# Design review: a minibinder for an OsmC family peroxiredoxin

The target was an OsmC family peroxiredoxin from a Candidatus Bathyarchaeota archaeon. The site lay on helices presenting both aliphatic and charged side chains.

Target sequence: MGVIKSTAEWMGNSQVLLSDGRGHQTICDLPSAEDQGPTALELSVMSYAGCIVTIFKIVAEKRRVSFDGLEVEVLADKPEGSKTIESVEFLVKIKSDASRKALEKILDITSITCPVGVIWKDAGIEPVYELEIL

Starting 67-residue minibinder: GVEEVKRLILEALSMAMLSKDPEDERILQELFELYDAIDDMEDSDDEEEIEEIRERAEELERRLRSR

Predicted structure:
């Protein structure tokens, strides 16, 4: 894996066009303005959630554990007066016949091996997980 | 102890998880086996077995770094 590229282009309004240099795009915006996309801070939380789901799937596959549904809800807290996010909690909802212990092992491995999660942890934000088996 | 060895294995898994190299995939699968073994020893005081797992995990981690 080499250089990861991103471009951000002001659109002349409140929207910013984000591109990855591989043909994919999204928009960020402000709720107080046009509200046509998530904020940059919301995008950072979304990237962490997406990474957790993606790595969970990879780890489960490599460990031959199947599931019929997987959803992660992420609550990142930025207290009033703080400069940025100070804590993050993941609610992992999974539909699977696997044991809780097997799923918890996958989650432990996922938390350590998620590249986005490493950035947050190095910044001092340690995630808390709750696992709900449906 | 057991927790120190678990963290060592998890760190090595992080180095191999997304690699496309077939050798790293073989190392990853062995690291999963070591993780399962050390996790099953959570309340164990078998220091000799814990040390054997630690030594193997360290060897695998070194192989990952040498790439």
């Amino acid at each position: 894996m080499g250089v990861i590229k991103s471009t951000a282009e002001w659109m002349g309004n409140s929207q910013v066009l984000l591109s990855d240099g591989r043909g994919h795009q999204t928009i960020c915006d402000l709720p107080s303005a046009e509200d046509q996309g998530p904020t940059a801070l919301e995008l950072s939380v979304m990237s962490y959630a997406g990474c957790i789901v993606t790595i969970f799937k990879i780890v489960a596959e490599k460990r031959r554990v199947s599931f019929d549904g997987l959803e992660v809800e992420v609550l990142a807290d930025k207290p009033e007066g703080s400069k940025t996010i100070e804590s993050v909690e993941f609610l992992v909802k999974i539909k699977s016949d696997a044991s809780r212990k097997a799923l918890e092992k996958i989650l432990d491995i996922t938390s350590i091996t998620c590249p986005v999660g490493v950035i947050w942890k190095d910044a001092g934000i340690e995630p808390v997980y709750e696992l709900e088996i449906l | 102890g057991v927790e120190e060895v678990k963290r060592l294995i998890l760190e090595a898994l992080s180095m191999a998880m997304l690699s496309k190299d077939p050798e790293d995939e073989r190392i990853l699968q062995e690291l999963f086996e070591l993780y399962d073994a050390i996790d099953d020893m959570e309340d164990s005081d078998d220091e000799e077995e814990i040390e054997e797992i630690r030594e193997r995990a360290e060897e695998l981690e070194r192989r990952l770094r040498s790439r």

All structures and binding effects were computed rather than measured. Each variant was made from the working design, the best one up to that point.

## 1. L13T/L28W

Binder Leu13, in helix 1, rested against target Ile109, and Leu28, in helix 2, against target Lys62. Per the model, binding after L13T/L28W fell, and the starting design stayed. The variant could not be placed reliably. Threonine may have covered Ile109 poorly, or tryptophan may have been too bulky.

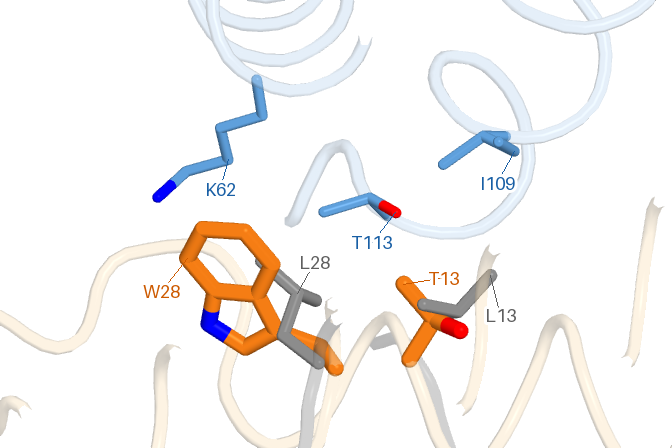
L28W and L13T are shown with target Lys62, Ile109 and Thr113, with old side chains gray, new ones orange and target residues blue. The close-ups each come from a single predicted structure, whose polar contacts are dashed; the description keeps to bonds found in a majority of the models.

## 2. L10T/Y35W

Binder Leu10, in helix 1, touched target Ile109 and Ile112, while Tyr35, in helix 2, also met Ile109. I'd call L10T/Y35W neutral for predicted binding, and it was not kept. Thr10 retained only Ile112, whereas Trp35 reached both isoleucines, so the larger ring may have compensated for the smaller threonine.

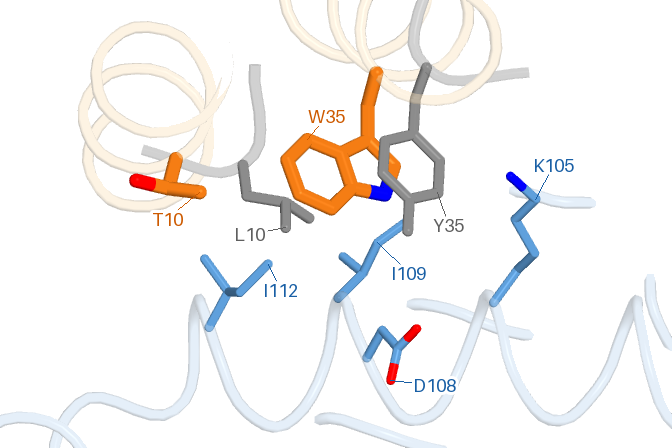
Y35W and L10T are shown with target Lys105, Asp108, Ile109 and Ile112.

## 3. F32I/D36Q

In binder helix 2, Phe32 lay against target Lys62, Arg63 and Ile109, and Asp36 formed salt bridges with target Arg63 and Lys105. The F32I/D36Q variant was predicted to bind far less tightly than the working design and was dropped. No dependable pose emerged. Losing a broad ring and a complementary charge together probably undermined the interface, though their shares could not be separated.

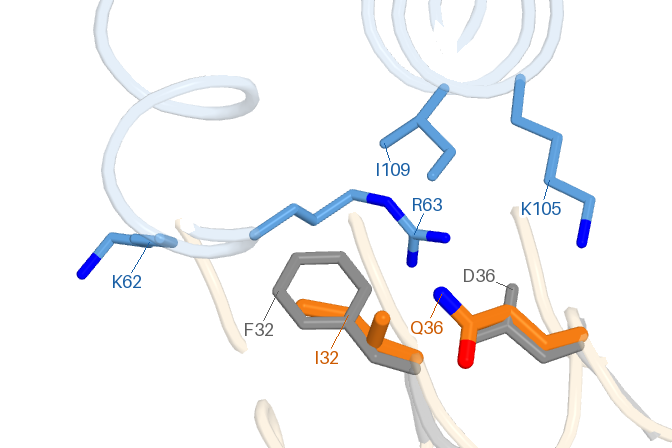
F32I and D36Q are laid onto the earlier pose beside target Lys62, Arg63, Lys105 and Ile109.

## 4. E25Q/Y35M

Binder Glu25, in helix 2, formed a salt bridge with target Lys62, and Tyr35 touched target Ile109. With E25Q/Y35M, predicted binding weakened, and the pair was discarded. The binder's placement was uncertain, so contacts could not show whether the lost charge or the lost ring mattered.

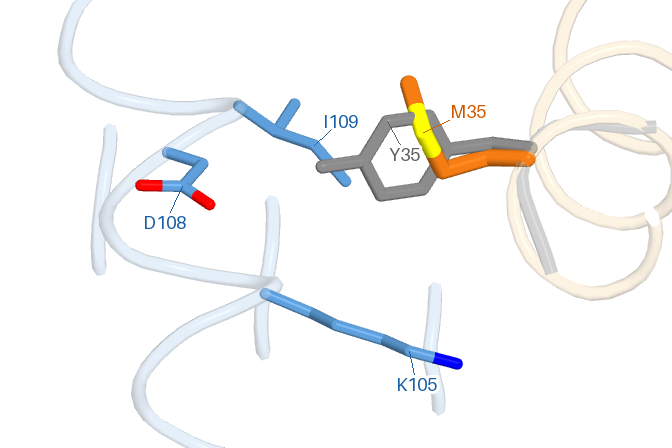
Y35M is laid onto the earlier pose beside target Lys105, Asp108 and Ile109.

## 5. M17I

Binder Met17, in the loop after helix 1, contacted target Val59, Lys62 and Thr113. Modelled binding after M17I moved neither up nor down, so methionine stayed. Isoleucine kept those partners and added target Ile58, while binder Asp40 lost its salt bridge to target Lys101. Either hydrophobic side chain seemed to suit this patch.

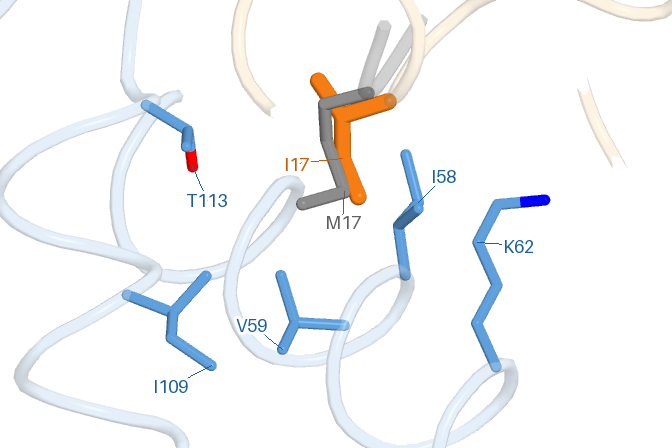
M17I is shown with target Ile58, Val59, Lys62, Ile109 and Thr113.

## 6. L13M/M17Q/E25Q/E30I

Binder Leu13 touched target Ile109, Met17 sat against target Val59, Lys62 and Thr113, and Glu25 paired with that lysine. Glu30, in binder helix 2, had no stable partner. I'd call these mutations a loser for predicted binding, and none was kept. The pose was unresolved, but a polar glutamine at the largely nonpolar patch was one plausible cause. E25Q had now appeared in two weaker variants, though never alone.

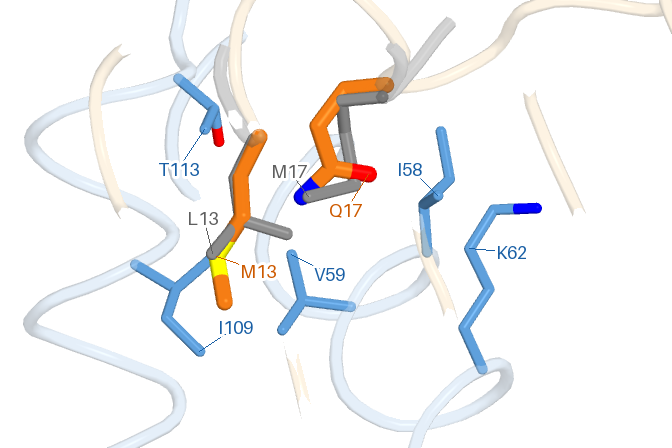
M17Q and L13M are laid onto the earlier pose beside target Val59, Lys62, Ile109 and Thr113.

## 7. L18A

Binder Leu18, in the loop, leaned on target Ile55 and Pro115. Taken alone, L18A was expected to bind about as tightly as the working design, and it was not adopted. Alanine made no lasting contact, while binder Tyr35 gained a hydrogen bond to target Asp108. The leucine's packing was perhaps dispensable, or its loss was offset by that bond.

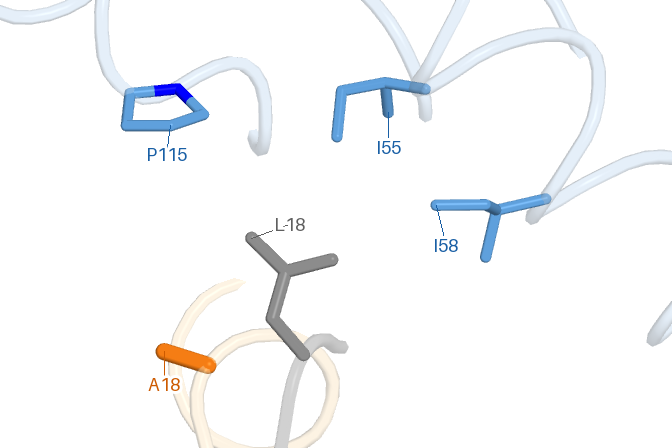
L18A is shown with target Ile55, Ile58 and Pro115.

## 8. D40E

Binder Asp40, in helix 2, formed a salt bridge with target Lys101. With D40E, computed binding held steady, and aspartate stayed. The longer glutamate did not maintain the bridge, suggesting that this pairing contributed little.

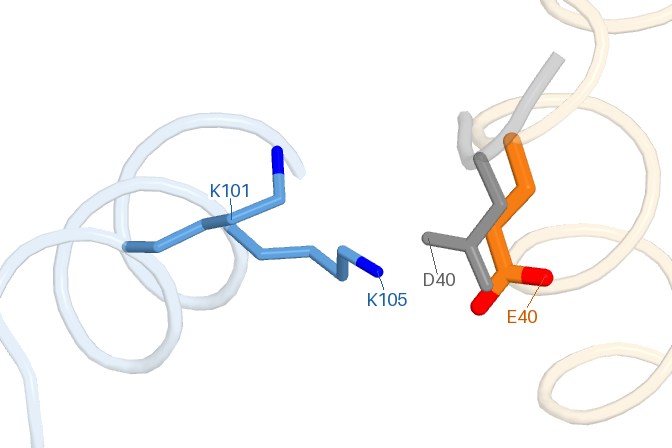
D40E is shown with target Lys101 and Lys105.

## 9. Y35Q

Binder Tyr35 rested against target Ile109. Per the model, binding after Y35Q rose, and this became the working design. Gln35 kept that contact, lay along target Lys105 and hydrogen-bonded to target Arg63. In binder helix 1, Leu10 reached target Asp108, and Glu11 and Ser14 reached target Ile112, although binder Gln29 lost its hydrogen bond to the backbone of target Lys62. The slimmer amide probably suited this boundary between nonpolar and basic residues, and may have let helix 1 settle closer.

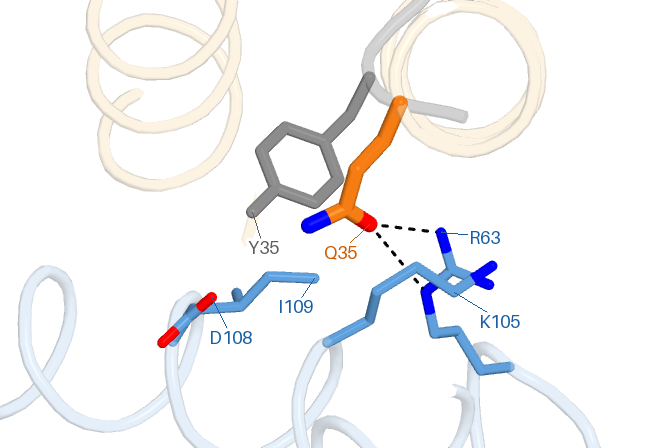
Y35Q is shown with target Arg63, Lys105, Asp108 and Ile109.

## 10. E3P/M17I/Q35Y/E52R

Binder Glu3 (helix 1) and Glu52 (helix 3) had no regular target partners. Met17 touched target Val59, Lys62, Ile109 and Thr113, and Gln35 engaged target Arg63, Lys105 and Ile109. I'd call the combination a loser for modelled binding, and it was set aside.

Restoring tyrosine removed the Arg63 hydrogen bond, and the recent helix 1 contacts vanished. Ile17 traded target Ile109 and Thr113 for Ile58, while Pro3 and Arg52 stayed off the target. The reversal at position 35 was the likeliest cause, though proline could also have disturbed helix 1.

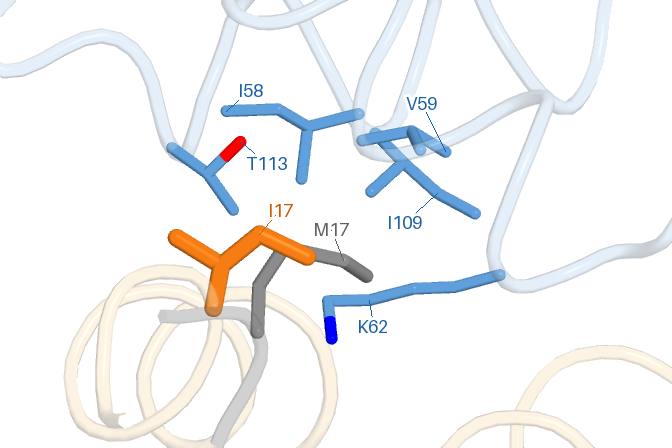
M17I is shown with target Ile58, Val59, Lys62, Ile109 and Thr113.

## 11. R7Q/I9V

Neither Arg7 nor Ile9, in binder helix 1, consistently touched the target. The R7Q/I9V variant was predicted to bind more tightly and became the working design. Gln7 grazed target Ile112, and Val9 remained uninvolved. Binder Gln35 gained a hydrogen bond to the backbone of target Lys105, while binder Asp39 lost its salt bridge to that lysine. Removing a positive charge near a basic site may have helped, but neither mutation was tested alone.

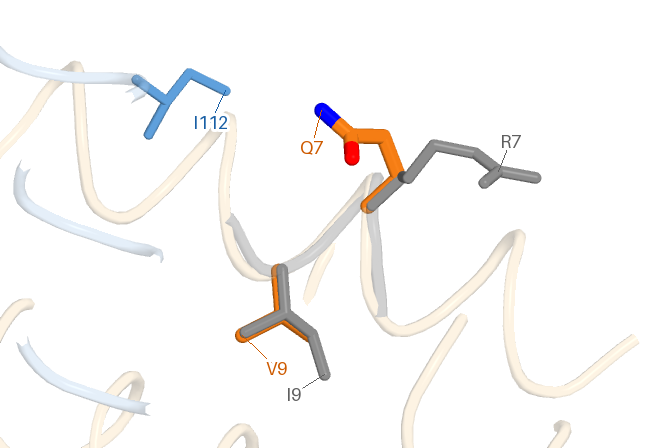
R7Q and I9V are shown with target Ile112.

## 12. S14W

Binder Ser14, in helix 1, sat against target Ile112 and Thr113. With S14W, predicted binding weakened sharply, and serine stayed. Tryptophan touched only Ile112, and binder Leu10, Met17 and Leu18 lost target Ile112, Ile109 and Ile55, respectively. The large ring probably wedged the surfaces apart.

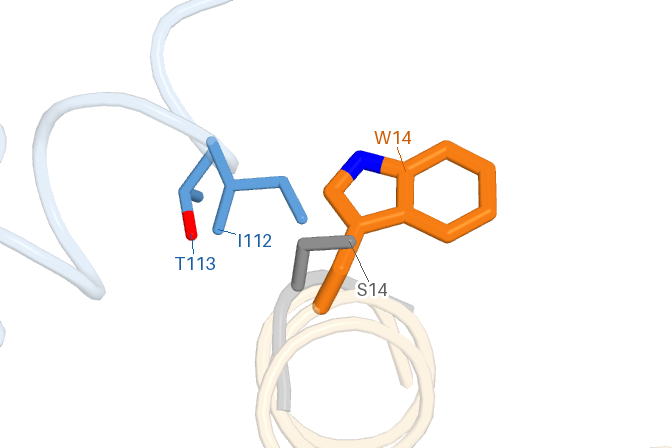
S14W is shown with target Ile112 and Thr113.

## 13. M17I/K20E/E25M/E33V

Binder Met17 contacted target Val59, Lys62, Ile109 and Thr113, and Glu25 paired with that lysine. Binder Lys20 (loop) and Glu33 (helix 2) had no persistent contacts. Modelled binding after these mutations moved upward, and all were carried forward.

Ile17 kept methionine's partners, and both it and binder Ser19 made backbone hydrogen bonds to target Lys62. That lysine lost its contacts with binder positions 25 and 28, so it may have found a better fit against the loop. M17I alone had been neutral earlier, suggesting that the gain depended on its companions or on the updated design.

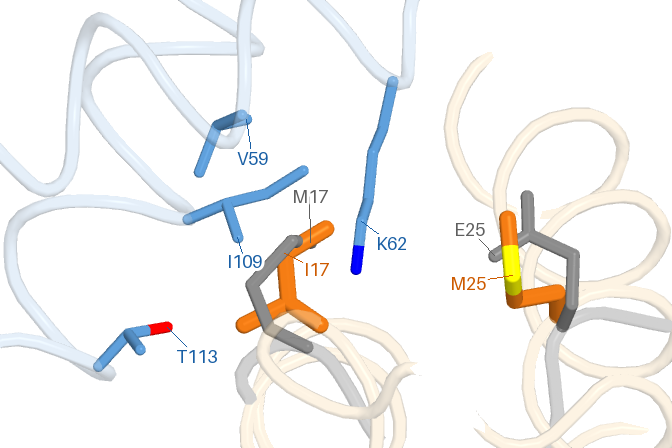
M17I and E25M are shown with target Val59, Lys62, Ile109 and Thr113.

## 14. E42I/I53V

Binder Glu42, in the loop after helix 2, and Ile53, in helix 3, lay outside the interface. I'd call E42I/I53V neutral for predicted binding, and it was not kept. Neither new residue reached the target, which probably explained the result. Elsewhere, binder Leu28 regained target Lys62 and Asp39 regained its bridge to target Lys105, while Asp40 lost target Lys101.

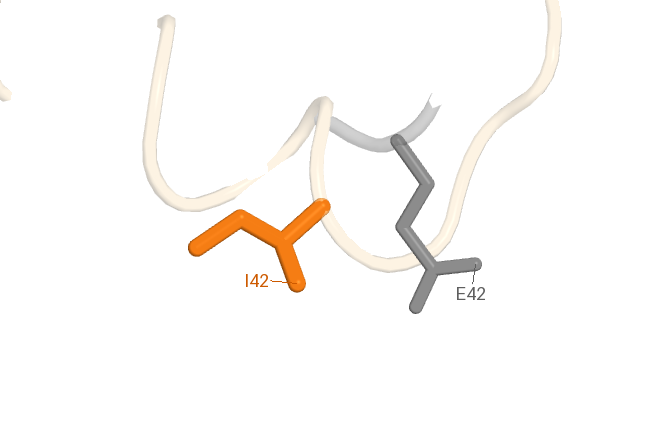
E42I is shown with no target residue close enough to draw.

## 15. R63E

The binder's own Arg63, in helix 3, had no sustained target contact. Taken alone, R63E was expected to bind about as tightly as the working design, which was retained. Glu63 also stayed clear, although binder Met25 now touched target Lys62. The charge reversal was probably too remote to matter.

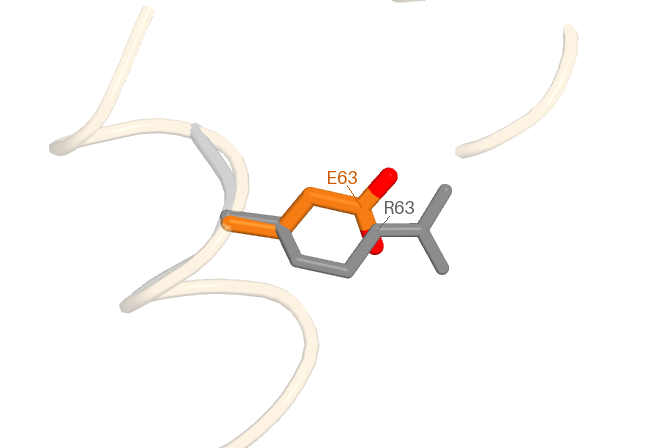
Binder mutation R63E is shown with no target residue near enough to draw.

## 16. S14A/L18D

Binder Ser14 touched target Ile112 and Thr113, and Leu18 now lay against target Ile55, Ile58 and Thr113. With S14A/L18D, computed binding weakened, and the pair was rejected. Ala14 kept serine's contacts, but Asp18 only brushed target Lys62, and binder Ile17 lost its packing against that lysine. Since alanine had been tolerated at position 18 earlier, placing a charge beside the isoleucines seemed a likelier cause than losing bulk.

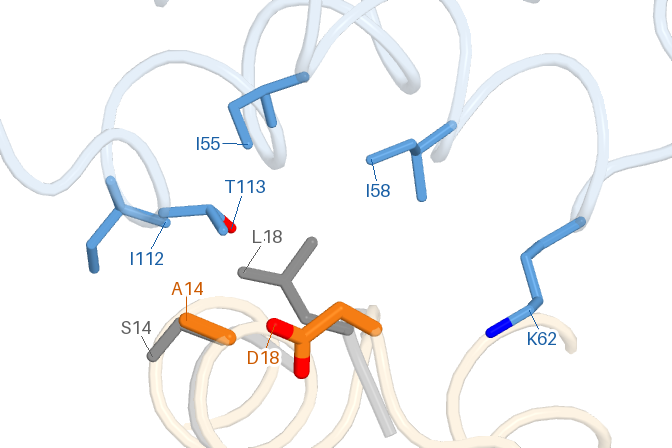
L18D and S14A are shown with target Ile55, Ile58, Lys62, Ile112 and Thr113.

## 17. L10Y/S19Q/F32Q/Q35D

Binder Leu10 touched target Asp108, Ile109 and Ile112, and Ser19 made a backbone hydrogen bond to target Lys62. Phe32 met target Lys62, Arg63 and Ile109, while Gln35 engaged target Arg63, Lys105 and Ile109. Per the model, binding after these mutations fell steeply, and the working design stood. No trustworthy pose was obtained. Disrupting several residues around Ile109 probably broke up the nonpolar core of the interface.

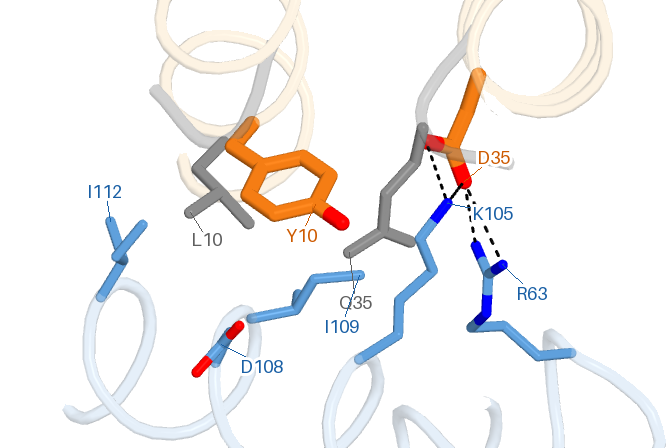
L10Y and Q35D are shown with target Arg63, Lys105, Asp108, Ile109 and Ile112.

## The final design and what the predictions favored

The best design was variant 13, which carried R7Q/I9V/M17I/K20E/E25M/E33V/Y35Q. It was predicted to bind far better than the start, with a confidently modelled interface.

Final sequence: GVEEVKQLVLEALSMAILSEDPEDMRILQELFVLQDAIDDMEDSDDEEEIEEIRERAEELERRLRSR

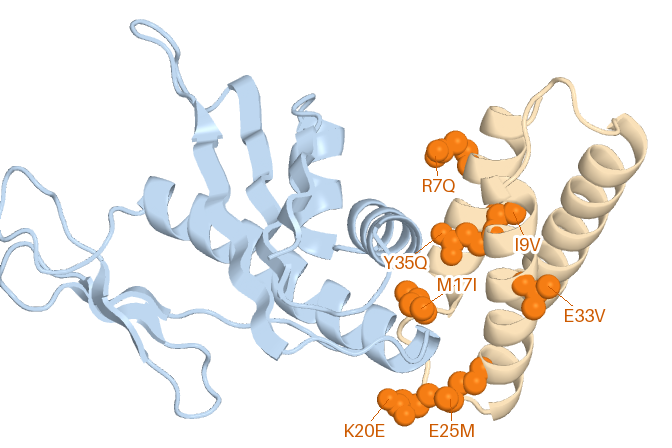
The final complex is shown with the target pale blue, the binder pale orange and side chains that differ from the start as orange spheres.

The predictions favored hydrophobic cover around target Ile109 from binder Leu10, Leu13, Phe32 and isoleucine or methionine at position 17. Both variants that replaced Phe32 fared far worse, though each carried other mutations.

Around that core, they favored polar partners for the target's basic residues. Binder Gln35, the only gain isolated to one mutation, joined Asp36 in engaging target Arg63 and Lys105, while the loop backbone held target Lys62. The salt bridges from binder Asp39 and Asp40 appeared dispensable, and helix 3 mutations brought no evident benefit.

Finally, the predictions favored a small residue at binder position 14 and a nonpolar one at 18. They argued against bulk at 14 and, less certainly, against an acid at 18 or polar replacements at 13, 17 and 32.